Mutating an antibody Fv against an actinomycete phosphotyrosine phosphatase domain

The target was a phosphotyrosine protein phosphatase I domain-containing protein from Actinomycetes: MLDILYISGTNMGMSRMAEGLTRQASPDVAVLSAGVNVDPGARGVDEDARVACAELGARCDGDPVQLTPSLADKAKVIVVLGDVDISEHVAPELTVVRWDIPDPADHGLGGVDRYRTVRESLRDRIRMLLDELGIGFNS

The starting Fv had these heavy and light chains, each numbered sequentially: VH: EVQLQQSGAELVKPGASVKLSCKASGYTFTIGNMHWVKQRPGQGLEWIGLINPSEGKPYYNEKFKTRATLTVDKSSSTAYMQLSSLTSEDSAVYYCARPNLINYYKALAVWGTGTTVTVSS VL: QIVLTQSPALMAASPGEKVTITCSVSSSISTSSLHWYQQKSETSPKPWIYGTSNLASGVPIRFSGSGSGTSYSLTISSLEAEDAATYYCQQDSSLPWTFGGGTKLEIK

Modelled complex:
């Protein structure tokens, strides 16, 4: 049983950051992340995303995980990051929240600064979610 | 704490439409699906469908799909169900209900106060 | 869709008696997908037993639930007057979600 499952496209950026930041904020939470379109040979995470998380002591690592119906069914809350279609893996009655996290790359910001901005947006949403679930967290 | 306050009784004519409201409080409205359930006098409970309030995305029991429309207004934390082309078969109490995010699995942990709809010519 | 058949539809029993209500499911479901609700006259249903055997908050320990596959039951070990109500089973194994027809329990 998972408390939270974060979903993105490839599971190499935002969803990995969200998982790591959540685990850092609340070490006892059951959290994972996955992608809807994971390349079978893909390994690791975006290096700049990893660095942005590491600045706060959050581990943003591991290999991409393909989303499956079995994984989705284990989660109390599924959080979708961005505009990805999850309907093939997530039954309609599951608890799904979509977060539209701004990506500064859309306006030319790159590198670690891009991910620092993403990181702060995620942290605000994560705190609200943990509070709603009654899960204690480090501020 | 968590409450679902439903709109008052409706007396409507056959063929008309009615829009029922369910105002949520005590939790973050966008987290957790809202379900709708029908109960005719002396009869059991029928599941109408659900709506995901984060996306406003409904899913319907096929029995109701052509006449029921589920919507939400995030700014007022209110879910709505519109029923159209009403007949006497639609005379019932209608409930909104939601699961508990912490436990109870997918069971409907919180139920609204109910809205009685009476279809009379 | 999955059909839930409750038995009996109506029953009466005396205080102190053991009461068993059954819910037959048209195809096998997980024990985590079967729930019970209590509804008293002119009130909303309340969650009563979830995932076959777990008591909802505030439910007296004289209530219990059991079952697996296609056969489930709710048992009251020693009936009390306040237990007079209609009890519904419900499944969430597949959409559409469905309820049993209800069992109206009256006190003699």
């Amino acid at each position: 049983m998972l408390d939270i499952l974060y979903i993105s496209g490839t599971n190499m950026g935002m969803s990995r950051m969200a998982e790591g930041l959540t685990r850092q904020a609340s070490p006892d939470v059951a959290v994972l992340s996955a992608g809807v379109n994971v390349d079978p040979g893909a390994r690791g995470v975006d290096e700049d995303a990893r660095v942005a998380c590491a600045e706060l002591g959050a581990r943003c690592d591991g290999d991409p995980v393909q989303l499956t119906p079995s994984l989705a069914d284990k989660a109390k809350v599924i959080v979708v990051l961005g505009d990805v279609d999850i309907s093939e893996h997530v039954a309609p009655e599951l608890t799904v929240v979509r977060w539209d996290i701004p990506d500064p790359a859309d306006h030319g910001l790159g590198g670690v600064d891009r991910y620092r901005t993403v990181r702060e947006s995620l942290r605000d949403r994560i705190r609200m979610l943990l509070d709603e679930l009654g899960i204690g967290f480090n501020s | 704490e968590v409450q679902l306050q439903q709109s008052g009784a409706e007396l409507v004519k056959p063929g008309a439409s009615v829009k029922l409201s369910c105002k949520a409080s005590g939790y973050t409205f966008t987290i957790g699906n809202m379900h709708w359930v029908k109960q005719r006098p002396g009869q059991g409970l029928e599941w109408i469908g659900l709506i995901n309030p984060s996306e406003g995305k409904p899913y319907y029991n096929e029995k109701f799909k052509t006449r029921a429309t589920l919507t939400v207004d995030k700014s007022s934390s209110t879910a709505y169900m519109q029923l159209s082309s009403l007949t006497s078969e639609d005379s019932a109490v209608y409930y909104c209900a939601r699961p508990n995010l912490i436990n109870y699995y997918k069971a409907l942990a919180v139920w609204g106060t109910g809205t009685t709809v009476t279809v009379s010519s | 869709q999955i059909v839930l058949t409750q038995s009996p539809a109506l029953m009466a029993a005396s205080p102190g008696e053991k009461v068993t209500i059954t819910c037959s499911v048209s195809s096998s479901i997980s024990t985590s997908s079967l729930h019970w609700y209590q509804q008293k006259s002119e009130t909303s249903p309340k969650p009563w037993i979830y995932g076959t055997s777990n008591l909802a908050s505030g439910v007296p320990i004289r209530f219990s639930g059991s079952g697996s596959g296609t056969s489930y039951s709710l048992t009251i070990s020693s009936l009390e007057a306040e237990d007079a109500a209609t009890y519904y089973c419900q499944q969430d194994s597949s959409l559409p979600w469905t309820f049993g027809g209800g069992t109206k329990l009256e006190i003699k």

The site on the target comprised the loop from Pro92 to Thr95, the strand from Val96 to Arg98, a helix bearing Glu132 and Leu133, and the region around Lys76. All structures and binding effects here were computed, and experiments might show otherwise. Each candidate was compared with the parent, the best design up to that point.

The first candidate changed heavy Ser54 to Glu and heavy Tyr59 to Phe. Ser54 had touched target Val97 and hydrogen-bonded to the Arg98 backbone, while Tyr59 lay against Pro92. Predicted binding was greatly reduced. Phe59 kept its contact, but Glu54 only grazed the strand, probably being too long to take over serine's bond.

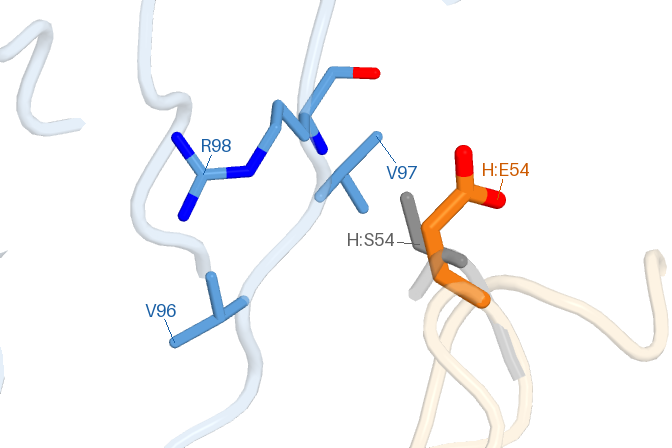
Heavy Ser54 to Glu beside target Val96, Val97 and Arg98, with the old side chain gray, the new one orange and the target blue. Dashes in these pictures mark polar contacts in a single prediction; the text counts only contacts that most of the models share.

Heavy Ile31, against target Val97 and Glu132, became Leu, and heavy Leu50, against Glu93, became Ala. This candidate underperformed in silico. Leu31 additionally reached Val77 and Leu129, but Ala50 lost touch with the target, and the salt bridge from heavy Lys106 to Glu93 disappeared. The smaller alanine may have left that loop poorly supported.

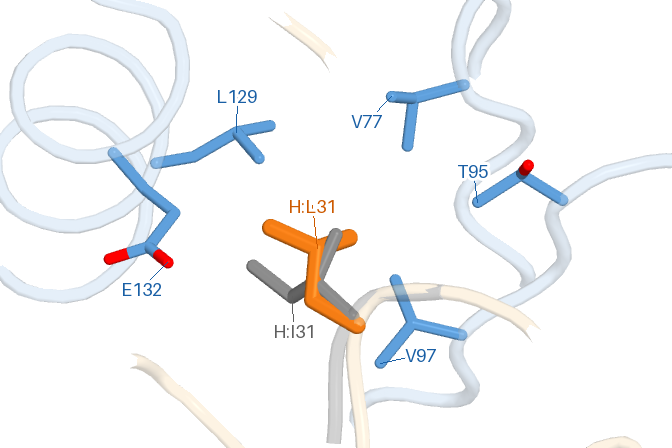
Heavy Ile31 to Leu near target Val77, Val97, Leu129 and Glu132.

Heavy Asn52 to Leu was paired with light Leu95 to Phe. The asparagine had bonded to the backbone of target Val96, and the leucine had covered Pro92 and Glu93. The pair was far less likely to bind, by the model, which found no reliable placement. A leucine side chain cannot hydrogen-bond, and phenylalanine may have crowded the loop.

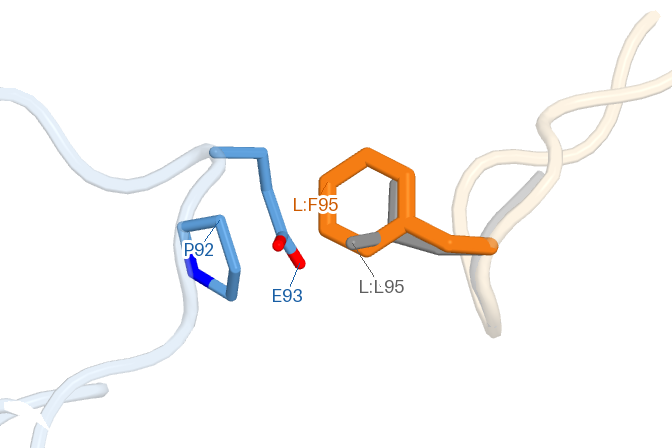
Light Leu95 to Phe, overlaid on the parent's pose, with target Pro92 and Glu93.

Another candidate combined heavy Asn33 to Glu with light Leu95 to Val. Asn33 had bonded to the backbone of target Glu93 and Leu94, near Leu95's contacts with Pro92 and Glu93. Predicted affinity was much lower, and the binding geometry was uncertain. Glutamate cannot donate to backbone carbonyls and might have repelled Glu93, while valine has less reach than leucine.

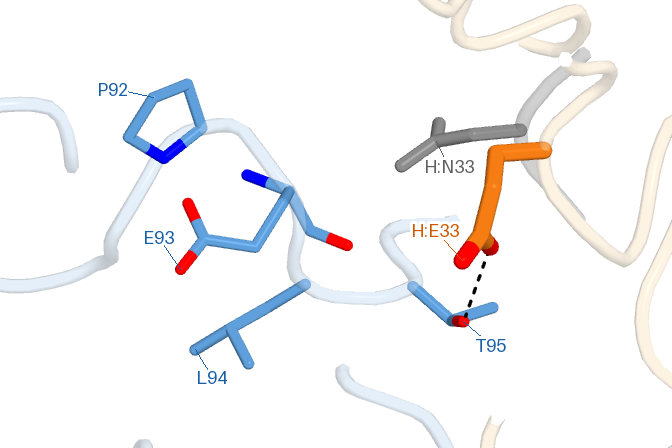
Heavy Asn33 to Glu beside target Pro92 through Thr95.

Heavy Asn33 to Pro altered the same backbone-bonding position, alongside heavy Glu55 to Asp, which shortened the salt-bridge partner of target Arg98. Together they were predicted to weaken binding sharply. Asp55 kept the bridge with less packing, and Pro33 merely rested on Thr95. The loss of the amide's hydrogen bonds seemed the likelier cause.

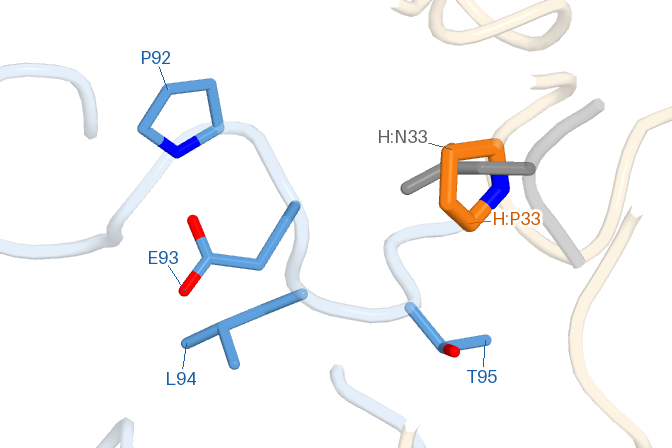
Heavy Asn33 to Pro beside target Pro92 through Thr95.

Heavy Leu50, in contact with target Glu93, was changed to Gln, and heavy Ser54, bonded to the Arg98 backbone, to Ala. The candidate underperformed badly in silico and could not be placed with confidence. Either the missing hydroxyl or a polar amide in a packing position could have been responsible.

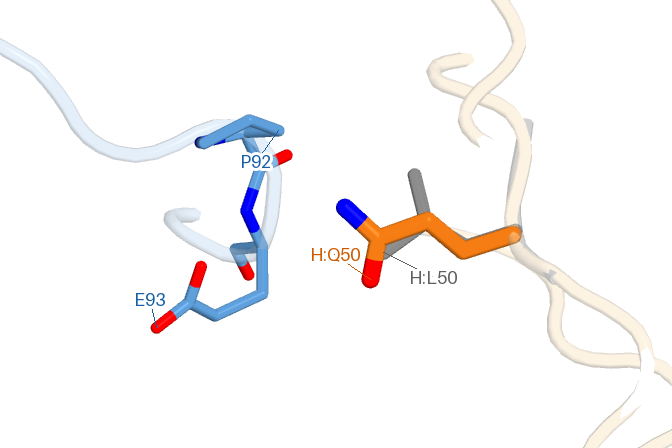
Heavy Leu50 to Gln, overlaid on the parent's pose, with target Pro92 and Glu93.

In the third heavy loop, Ile102 to Arg accompanied Tyr104 to His. Ile102 had touched target Leu133 and bonded through its backbone to Lys76, whereas Tyr104 had no persistent contact. Predicted binding was improved, and this candidate became the parent. Arg102 lay along Leu133 and Gly134 and bonded to the backbone of Asp131 and Glu132. His104 met Met1, Leu2 and Lys76 and bonded to Asp3, while heavy Leu101 took up the backbone bond to Lys76. Arginine plausibly suited the exposed carbonyls at the helix end, although either mutation could have contributed.

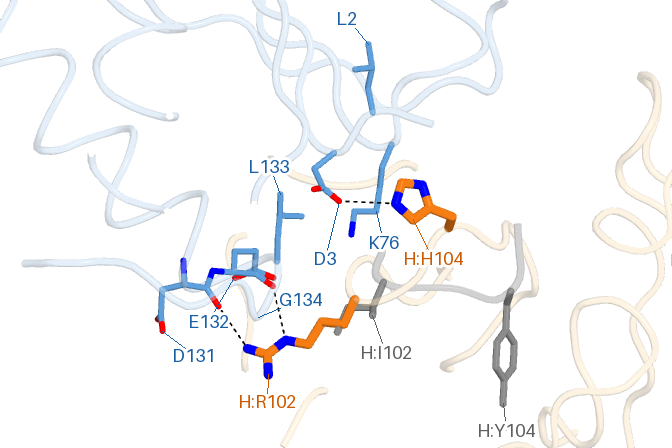
Heavy Ile102 to Arg and Tyr104 to His among target Leu2, Asp3, Lys76 and Asp131 through Gly134.

Heavy Arg102, at that helix end, was then changed to Lys, together with heavy Asn52 to Leu at the position bonding to target Val96. The model judged binding much less likely. Leu52 touched Val96 without a hydrogen bond, and Lys102 kept the Glu132 bond but lost Asp131 and Leu133. Both losses may have mattered, since lysine cannot span carbonyls as broadly as arginine.

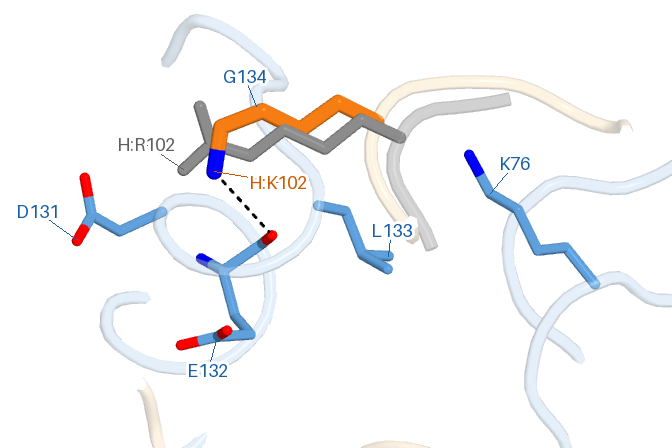
Heavy Arg102 to Lys near target Lys76 and Asp131 through Gly134.

Heavy Thr28 to Ser was tested with heavy Ile31 to Thr. Thr28 had bonded to target Glu132 through both backbone and side chain, and Ile31 had touched Val97 and Glu132. Predicted affinity was lower. Ser28 retained only the backbone bond, perhaps because its hydroxyl was less constrained. Thr31 kept the same neighbors but offered less nonpolar surface.

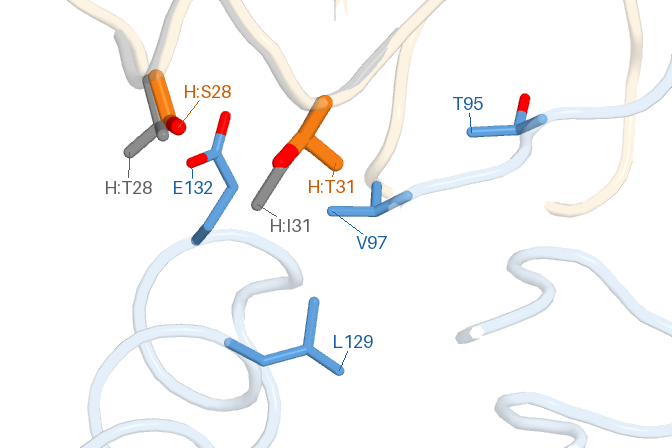
Heavy Ile31 to Thr and Thr28 to Ser near target Val97, Leu129 and Glu132.

Heavy Thr28 to Ser, at the Glu132 contact, was also combined with heavy Arg102 to Phe, at the target helix end. These mutations were predicted to weaken binding. Phe102 still covered Leu133 and Gly134, but the hydrogen bonds from both positions vanished, as did heavy Leu101's bond to Lys76. Packing alone apparently did not replace them.

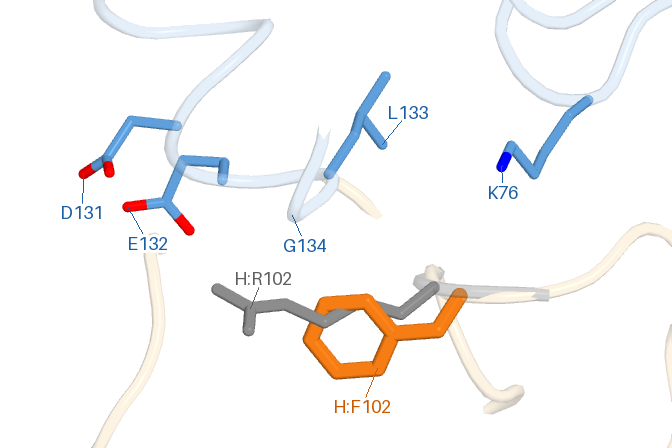
Heavy Arg102 to Phe near target Lys76 and Asp131 through Gly134.

Heavy Thr30, which only brushed target Val96 and Val97, became Asp, and heavy Asn52, bonded to Val96, became Gly. Predicted binding was reduced. Neither new residue held a contact, and heavy Thr28 lost its side-chain bond to Glu132, although heavy Phe29 gained contacts with Met128 and Glu132. Like leucine, glycine lacked the amide that seemed to secure the strand.

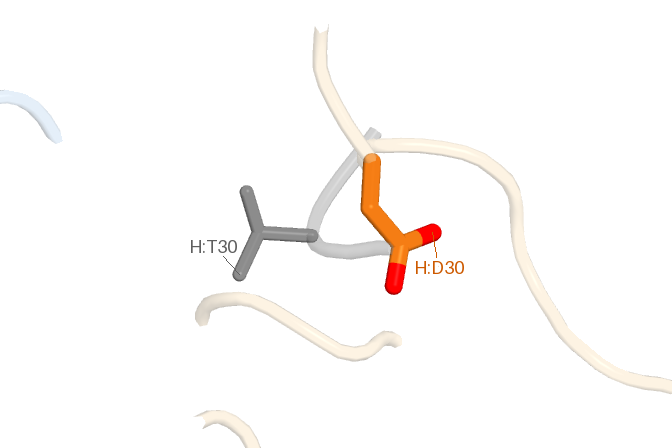
Heavy Thr30 to Asp, with no target residue close enough to draw.

Heavy Glu55 to Leu was joined with heavy Leu101 to Ile. Glu55 had formed the salt bridge with target Arg98, and Leu101 the backbone bond to Lys76. This candidate outperformed the parent in silico and replaced it. Leu55 rested against Arg98 and Ile101 against Leu133. Heavy Arg102 took over the Lys76 bond, and heavy Asn33 gained one to the Pro92 backbone. Exposed salt bridges often contribute little, so nonpolar packing may have compensated, though the two mutations were not separated.

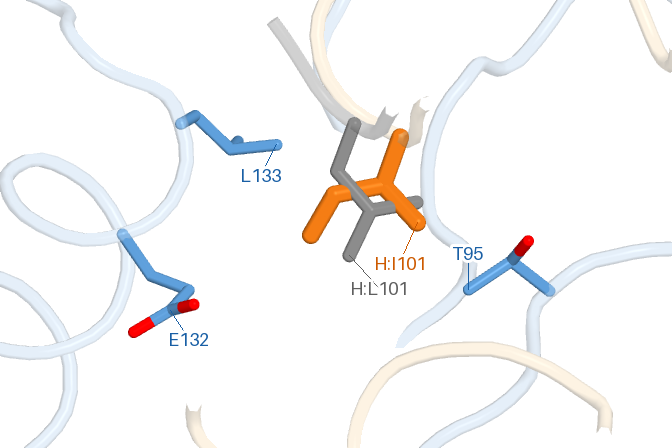
Heavy Leu101 to Ile near target Thr95, Glu132 and Leu133.

Heavy Asn103, which grazed target Lys76, was changed to Arg, and heavy His104, against Met1, Leu2 and Lys76, reverted to Tyr. Predicted binding was essentially unchanged, so the parent stayed. Arg103 remained peripheral, while Tyr104 touched Met1, Lys74 and Lys76 and bonded to the Asp73 backbone. Heavy Lys106 lost its salt bridge, so gains and losses may have balanced.

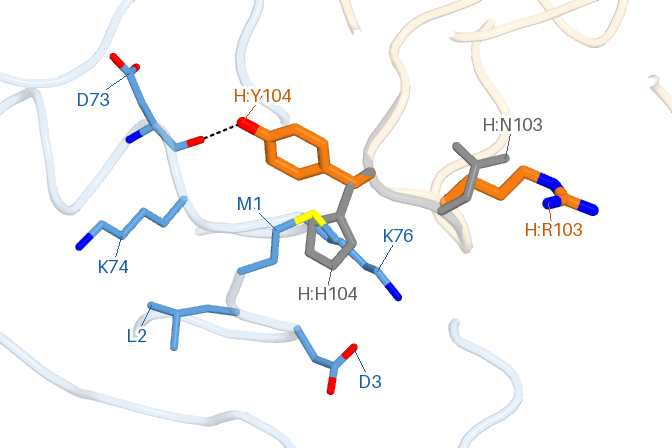
Heavy His104 to Tyr and Asn103 to Arg near target Met1 through Asp3, Asp73, Lys74 and Lys76.

Heavy Asn33, now bonded to the target backbone from Pro92 to Leu94, became Lys, and heavy Ile101, against Leu133, became Val. Predicted affinity fell steeply, and no dependable complex emerged. Lysine was probably too long for asparagine's place, and valine may have reduced packing.

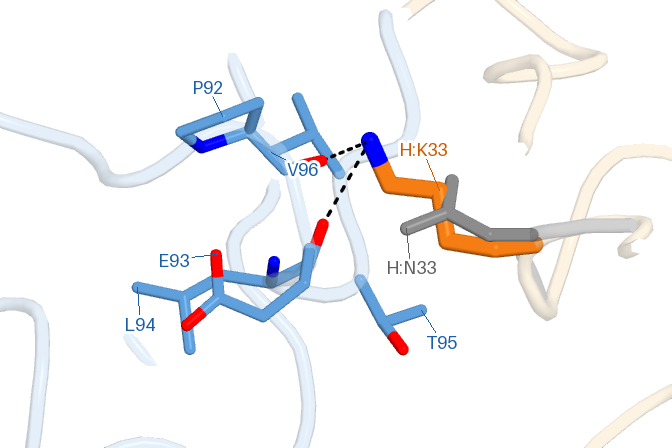
Heavy Asn33 to Lys beside target Pro92 through Val96.

The best design carried four heavy-chain mutations: Glu55 to Leu, Leu101 to Ile, Ile102 to Arg and Tyr104 to His. Its modelled interface was confident, and its predicted affinity was far higher than at the start: VH: EVQLQQSGAELVKPGASVKLSCKASGYTFTIGNMHWVKQRPGQGLEWIGLINPSLGKPYYNEKFKTRATLTVDKSSSTAYMQLSSLTSEDSAVYYCARPNIRNHYKALAVWGTGTTVTVSS VL: QIVLTQSPALMAASPGEKVTITCSVSSSISTSSLHWYQQKSETSPKPWIYGTSNLASGVPIRFSGSGSGTSYSLTISSLEAEDAATYYCQQDSSLPWTFGGGTKLEIK

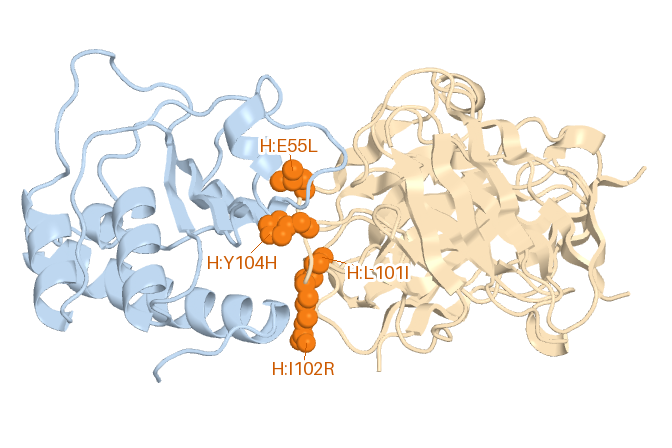
The final complex, with the target pale blue, the binder pale orange and the mutated side chains as orange spheres.

The predictions favored a binder that hydrogen-bonded to the target's exposed backbone, using heavy Asn33 at the Pro92 loop, Asn52 and Ser54 along the strand, and Arg102 at the helix end. Heavy Thr28 and Lys106 supplied polar partners for target Glu132 and Glu93. Around these bonds they favored aliphatic side chains at heavy 31, 50, 55 and 101 and light 95, with His or Tyr at heavy 104. Because mutations came in pairs, these assignments remained inferences. The changes to avoid, by the model, were replacing the small backbone-bonding residues with charged or nonpolar ones, giving up Arg102, and altering the leucines around target Glu93.